A tyrosine, lying on a β-strand between a lysine and a phenylalanine, was the most distinctive residue of the site addressed on the target, a PqqD family chaperone of lasso peptide biosynthesis from Chloroflexota. The binder was an antibody Fv, numbered here sequentially along each chain. All structures and binding outcomes were computational estimates, and none was measured.

Target sequence: MITLKSSVVYNSQHVVATEVDQDVVILNSQSGKYFGLDEVGARVWELVQTPQRVEDIVETIYNEYDVDKQQCQEDLTLLLEQLQESGLVQVL

Starting design: VH: EVQLVESGGGLVQPGGSLRLSCAASEFIISKHHMSWVRQAPGKGLEWVSVILRKGKTLYADSVKGRFTISRDNSKNTLYLQMNSLRAEDTGVYYCARGKLTRIEYWGQGTLVTVSS VL: DIQMTQSPSSLSASVGDRVTITCQASQDIFRYLNWYQQKPGKAPKLLIFDASRLQTGVPSRFSASGSGTDFTFTISSLQPEDIATYYCHQGYILEFTFGQGTRLEIK

Structure prediction before any mutation:
Amino acid sequence: MITLKSSVVYNSQHVVATEVDQDVVILNSQSGKYFGLDEVGARVWELVQTPQRVEDIVETIYNEYDVDKQQCQEDLTLLLEQLQESGLVQVL
Amino acid sequence: EVQLVESGGGLVQPGGSLRLSCAASEFIISKHHMSWVRQAPGKGLEWVSVILRKGKTLYADSVKGRFTISRDNSKNTLYLQMNSLRAEDTGVYYCARGKLTRIEYWGQGTLVTVSS
Amino acid sequence: DIQMTQSPSSLSASVGDRVTITCQASQDIFRYLNWYQQKPGKAPKLLIFDASRLQTGVPSRFSASGSGTDFTFTISSLQPEDIATYYCHQGYILEFTFGQGTRLEIK
Repeated sequence: MITLKSSVVYNSQHVVATEVDQDVVILNSQSGKYFGLDEVGARVWELVQTPQRVEDIVETIYNEYDVDKQQCQEDLTLLLEQLQESGLVQVL
Repeated sequence: EVQLVESGGGLVQPGGSLRLSCAASEFIISKHHMSWVRQAPGKGLEWVSVILRKGKTLYADSVKGRFTISRDNSKNTLYLQMNSLRAEDTGVYYCARGKLTRIEYWGQGTLVTVSS
Repeated sequence: DIQMTQSPSSLSASVGDRVTITCQASQDIFRYLNWYQQKPGKAPKLLIFDASRLQTGVPSRFSASGSGTDFTFTISSLQPEDIATYYCHQGYILEFTFGQGTRLEIK
């Protein structure tokens, strides 16, 4: 379970990503599946290239986008859980 | 307004080849993800291929090794080179512009018939 | 490969009826589910993306909901111009797959 106090980072051993300005395409080399992230998701992917606390990701997205902070926390937690379930990020 | 106009469909024998074209207007094709989606007569939609904005290509397993998606940025045109055609490749082929998770604009389609 | 199954395959309804179509994914696709309308002889048109968001210009009688594996598409009051085949589509992985379609007719 991912919380605001969790630290996350991408799965460098099993992931190959090709970023574009606003989009990223991510291969999970273990599953052979390609995933696409655009908009805020691509920005979150950029942030997790290094270890990040979830609360710091939330603060960054809140400051960069016109969003409600509580909704941002909920959406990003769900996104990060999705990325973990897809094998793209890990909890430290 | 975004417009996508397909051409190049027609009747071809099994084992033959055909090249489809899609002329784009009101946007720059190289700045977007572009796809081909097909529809066999009386059937549903089947994704065929995508060329991503930066040039990476992906194909459905059913066409991999036989079809090649490409673009000519100077002509603002998307292509689908179809080789070793089979009867099951028969259908209307749509050119499409989209995002990584959805298709937002579709052309009107061009009919490909593979028959003896 | 992610299989998308729509129900029903076809349906008839009267003008003014509430119409519901369902779509089931063979695995969790979160909210990466889109709905398209294809009128007879025409290209498909995007109606709804991200499970529930209306595309610009789509009438408010269209709505959708769901997440995970189970998704629902609703027309609140059927109009004559809504005769079409409706498709769900997963965008969770780039190798897109579509439901088999639901053909909607007016009685």

In the starting model, the heavy-chain loops met target V20, D23, V25 and Y34, while the light-chain loops ran from the strand at K33–F35 to the helix bearing Q82 and E85. Each mutant was made from, and compared with, the best design so far.

The first mutant combined heavy-chain L100T with light-chain F30Y and Y92N; predicted binding was greatly enhanced. In CDR-H3, T100 kept the leucine's contacts with target D23 and V25 and added a hydrogen bond to the L37 backbone. In CDR-L1, Y30 lay against helical L78, L79 and Q82, where phenylalanine had met Q82 and E85. In CDR-L3, N92 exchanged contacts with target F35 and S86 for a backbone hydrogen bond with G36. Backbone pairing and burial of the leucines may both have helped, and all three changes were carried forward.

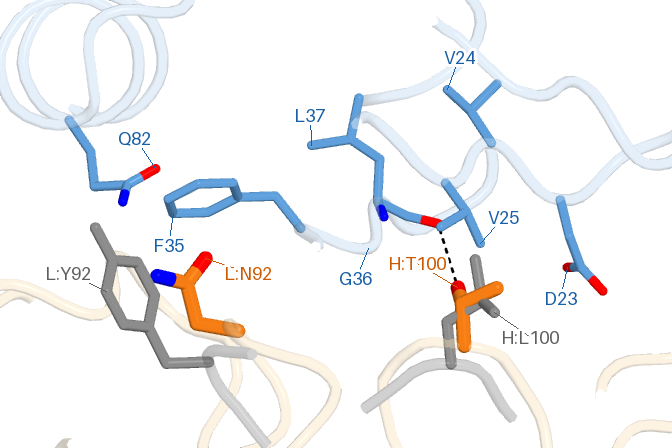
Heavy-chain L100T and light-chain Y92N near target D23, V25, G36 and L37, with old side chains gray, new ones orange and target residues blue. Each close-up shows one of several predicted models, with close polar atoms joined by dashes; the text goes by what most predictions agree on, which may be fewer bonds.

The predicted affinity conferred by heavy-chain L58I and T100L with light-chain Y30M trailed far behind that of the best design so far. L58, in CDR-H2, had rested on target Y34, and the other changes removed the threonine hydroxyl and the ring facing the helix. The complex could not be modelled reliably, leaving the cause unresolved.

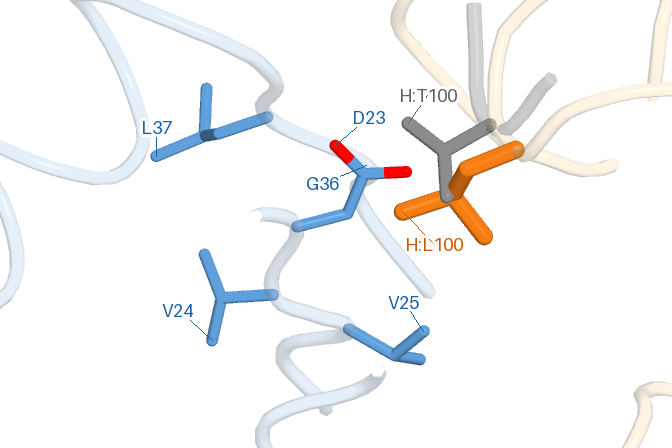
Heavy-chain T100L beside target D23, V25, G36 and L37.

With heavy-chain K56L and light-chain I93V, predicted binding improved. L56 lost the lysine's hydrogen bond to target Y34 but stayed against it, suggesting that a nonpolar neighbour sufficed for the ring. The smaller V93 retained target F35 and also touched K33. Both changes were kept.

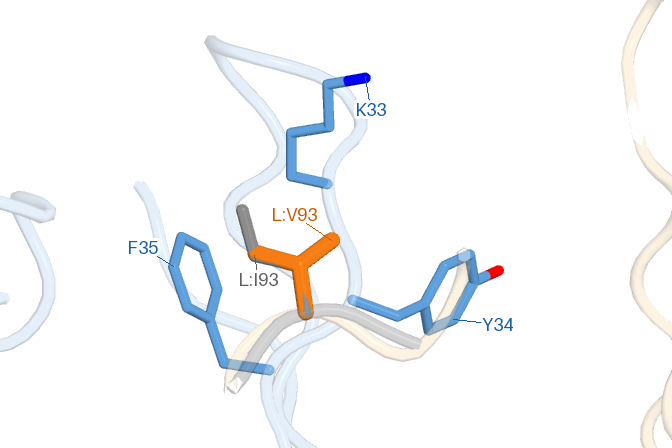
Light-chain I93V beside target K33, Y34 and F35.

The computed effect of light-chain Y30W, V93M and L94P was strongly detrimental. W30 still covered the target helix but lacked the tyrosine's hydrogen bond to the D75 backbone, and M93 touched only F35. L94 had contacted target V25 and paired its backbone with Y34. Proline, having no amide hydrogen, lost that bond along with the V25 contact, a plausible source of the decline.

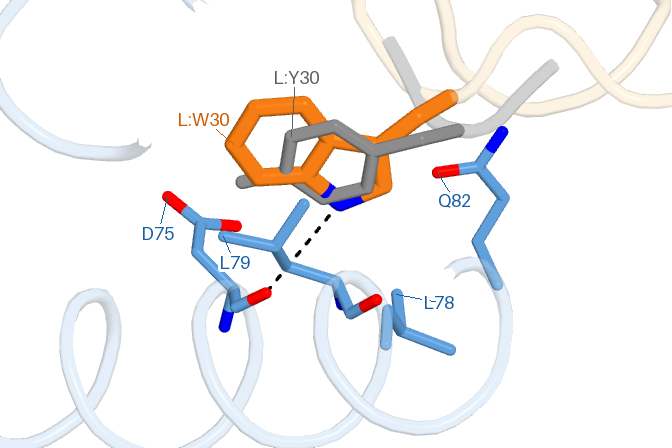
Light-chain Y30W against target D75, L78, L79 and Q82.

Following heavy-chain R53K and light-chain Y32I, predicted binding was sharply reduced, and no dependable placement emerged. R53 had formed salt bridges with target D21 and D23 and a hydrogen bond to the V20 backbone. Y32 had lain against target L37 and hydrogen-bonded to both the side chain and backbone of D38. Lysine preserved the charge, whereas isoleucine offered neither ring nor hydroxyl, making it the likelier liability.

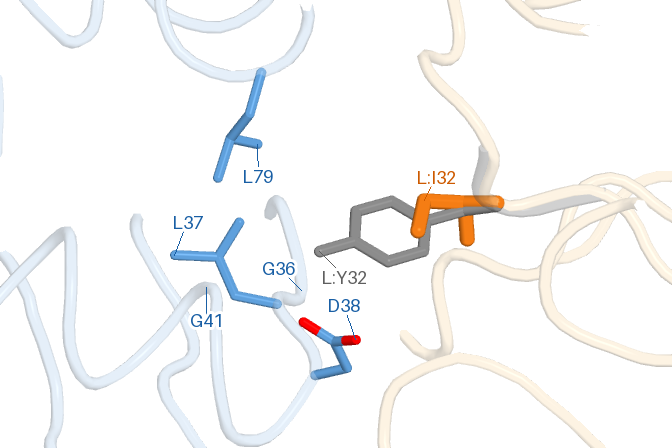
Light-chain Y32I, laid onto the earlier design's pose, near target L37, D38 and L79.

Within the light chain, D28E and Y30D greatly decreased the predicted affinity. D28 had touched target Q82, close to the like-charged E85. Glutamate retained that charge, and D30 added another where a ring had covered target L78 and L79. The mutant's position was uncertain, but an acid seemed ill suited to a greasy patch flanked by acids.

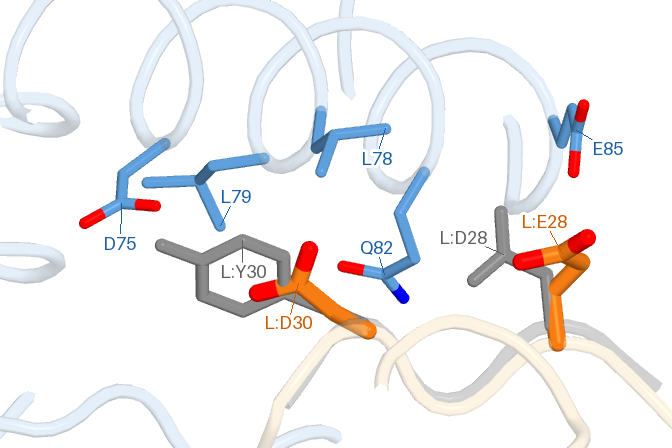
Light-chain D28E and Y30D near target D75, L78, L79, Q82 and E85.

The next mutant carried heavy-chain K54R and L58E with light-chain Y30H; predicted binding was greatly diminished. The original residues had touched target V20, Y34 and the helix, respectively. No trustworthy arrangement was obtained, although a charge beside Y34 and a smaller, more polar ring over the leucines could each have weakened nonpolar contact.

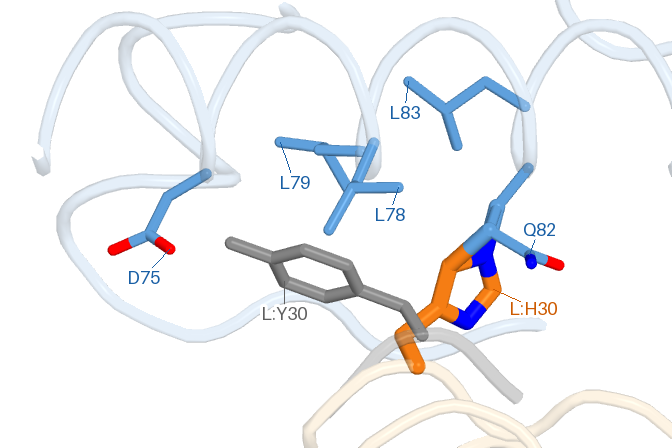
Light-chain Y30H near target D75, L78, L79 and Q82.

The affinity expected from heavy-chain T101K and light-chain L94F fell far below that of the best design so far. T101 had sat against target L37, and L94 against V25 and Y34. Both replacements were larger and may have crowded the strand, though the model was too uncertain to show this.

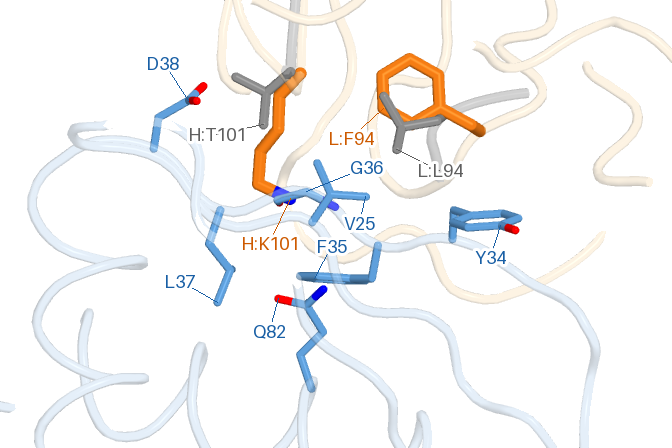
Heavy-chain T101K and light-chain L94F near target V25, Y34, G36 and L37.

As for heavy-chain R53K with light-chain E95D, predicted binding improved. K53 kept the V20 contact and the salt bridge to target D21, but not the one to D23, which now hydrogen-bonded to heavy-chain T100 as that residue released the L37 backbone. The shorter D95 lost its salt bridge with target K33. These exchanges did not clearly explain the gain, but the tolerance of lysine pointed to Y32I as the earlier problem. Both changes were retained.

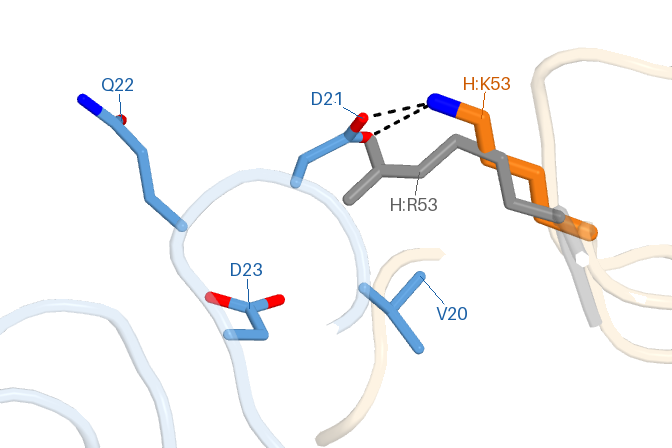
Heavy-chain R53K beside target V20, D21 and D23.

The effect of light-chain R31H and D50R on predicted binding was very unfavorable. R31 had only grazed target D75, and D50, in CDR-L2, had sat near the like-charged D38. Reversing that charge might have seemed helpful, yet neither new residue made a stable contact. The contacts did not account for so large a loss.

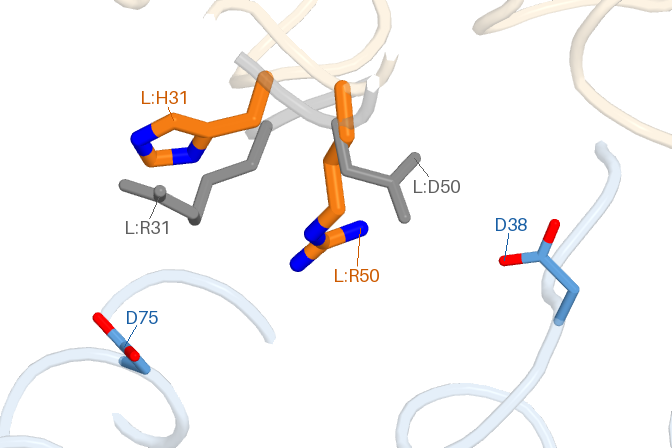
Light-chain R31H and D50R near target D38 and D75.

After light-chain D50G and N92D, modelled binding was much reduced, with no reliable docking geometry. Glycine removed the acid near target D38. N92 had hydrogen-bonded to target Q82 as well as pairing with the G36 backbone; aspartate lacks its side-chain donor and may have been costly to bury there.

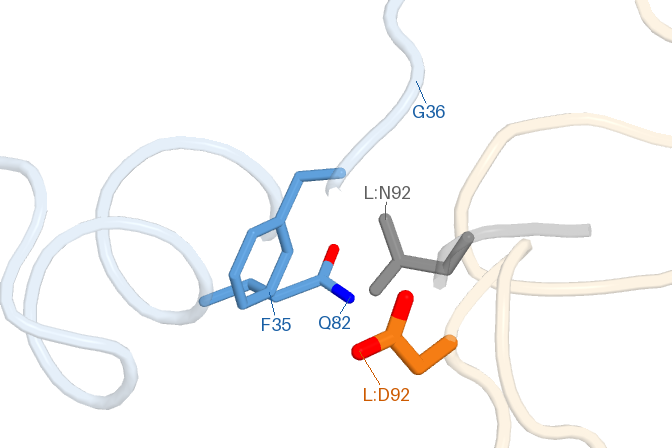
Light-chain N92D near target F35, G36 and Q82.

Together, heavy-chain L58K and light-chain Y30W markedly decreased the predicted affinity. A charged residue replaced the leucine on target Y34, and a bulkier ring replaced the tyrosine on the helix. The mutant could not be placed with confidence, so either change may have been responsible.

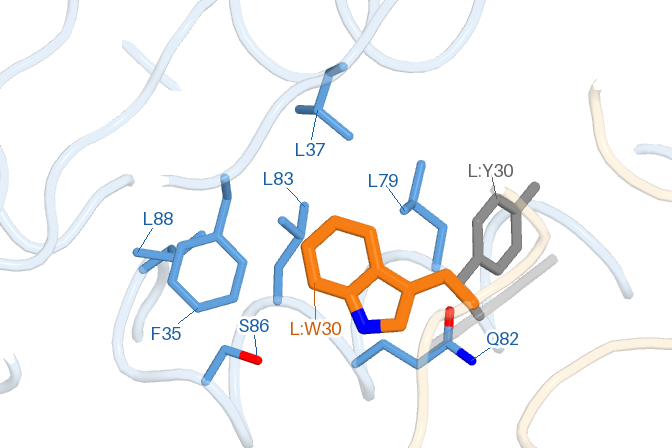
Light-chain Y30W near target F35, L37, L79 and Q82.

A further mutant paired light-chain Y32G and L94I; predicted binding was strongly diminished. I94 preserved the backbone bond with target Y34 and extended its contacts to F35 and G36, but G32 lost all hold on L37 and D38. Heavy-chain T101 and R102 engaged D38 instead, apparently without compensating for the missing tyrosine.

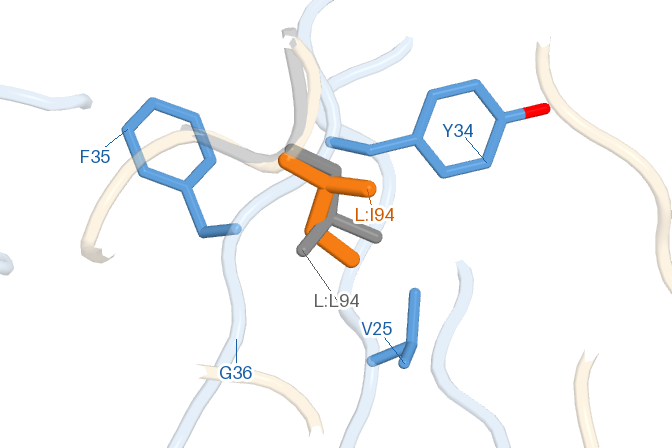
Light-chain L94I against target V25, Y34, F35 and G36.

The computed affinity with heavy-chain T101Y and light-chain Q27E and L94M was far below that of the best design so far. E27 turned a glancing contact with target K33 into a salt bridge, and M94 kept the Y34 backbone bond. However, Y101 met target D38 rather than G36 and L37, the binder shifted, and heavy-chain K53 lost V20 and its salt bridge to D21. The large ring may have forced this displacement.

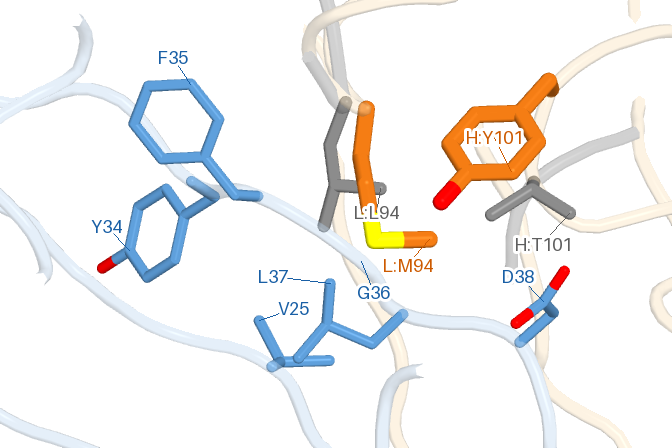
Heavy-chain T101Y and light-chain L94M near target V25, Y34, G36, L37 and D38.

With heavy-chain L56M and light-chain Y32F, predicted binding suffered greatly. M56 remained against target Y34. F32 still touched target L37 and reached L79, but lost the hydrogen bonds to D38. Although not tested alone, the hydroxyl thus appeared to matter as well as the ring.

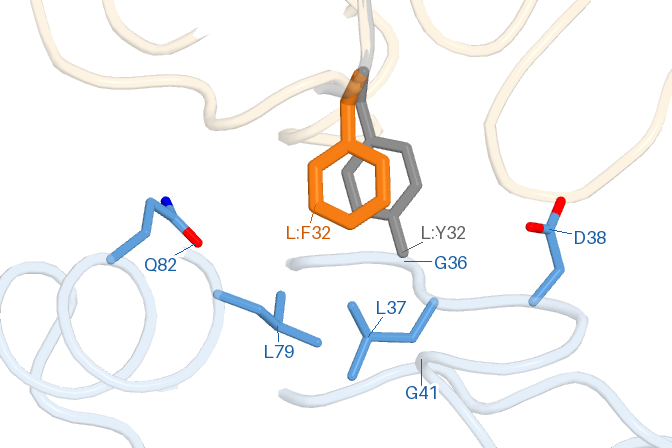
Light-chain Y32F near target L37, D38 and L79.

The predicted effect of light-chain Y30L and R31K was severely detrimental. K31 gained a salt bridge with target D38, while L30 kept L79 and Q82 but no longer reached L78. The added charge pair seemingly could not offset poorer coverage of the helix.

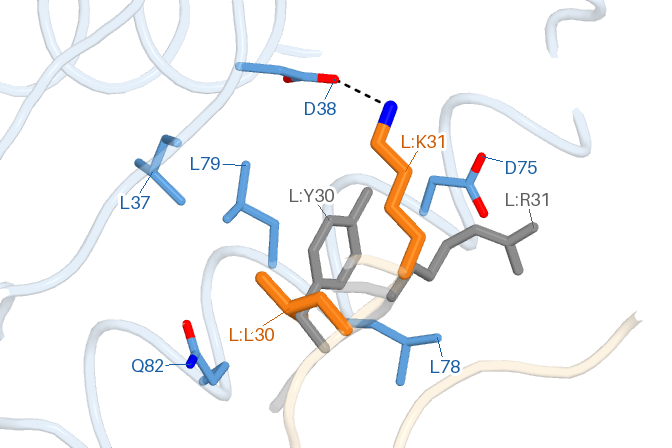
Light-chain Y30L and R31K near target D38, L78, L79 and Q82.

The best design overall carried heavy-chain R53K, K56L and L100T with light-chain F30Y, Y92N, I93V and E95D. Its interface was modelled with confidence, and its predicted binding far exceeded that of the starting design.

Final design: VH: EVQLVESGGGLVQPGGSLRLSCAASEFIISKHHMSWVRQAPGKGLEWVSVILKKGLTLYADSVKGRFTISRDNSKNTLYLQMNSLRAEDTGVYYCARGKTTRIEYWGQGTLVTVSS VL: DIQMTQSPSSLSASVGDRVTITCQASQDIYRYLNWYQQKPGKAPKLLIFDASRLQTGVPSRFSASGSGTDFTFTISSLQPEDIATYYCHQGNVLDFTFGQGTRLEIK

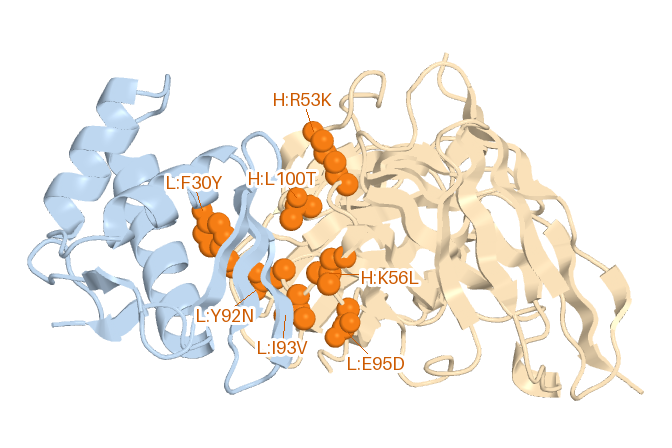
The whole final complex, with the target pale blue, the binder pale orange and side chains differing from the start as orange spheres.

Because changes were always made in groups, the preferences at single positions remained inferences. Along the target strand, the predictions favored backbone pairing with Y34 and G36, supplied by light-chain L94 and N92, and modest aliphatic side chains around Y34 and F35, supplied by heavy-chain L56 and L58 and light-chain V93. They favored tyrosine at light-chain 30, covering target L78, L79 and Q82, and at light-chain 32, hydrogen-bonding to D38. The acidic target residues D21 and D23 were best met by lysine at heavy-chain 53 and threonine at 100, with another small threonine at 101 against G36 and L37.

The predictions disfavored mutants that replaced either tyrosine or light-chain L94, enlarged heavy-chain 101, or put a charge at heavy-chain 58 or light-chain 92. New salt bridges did not rescue designs that had disturbed the central contacts, and the predictions favored preserving close fit and hydrogen bonding over adding charge pairs.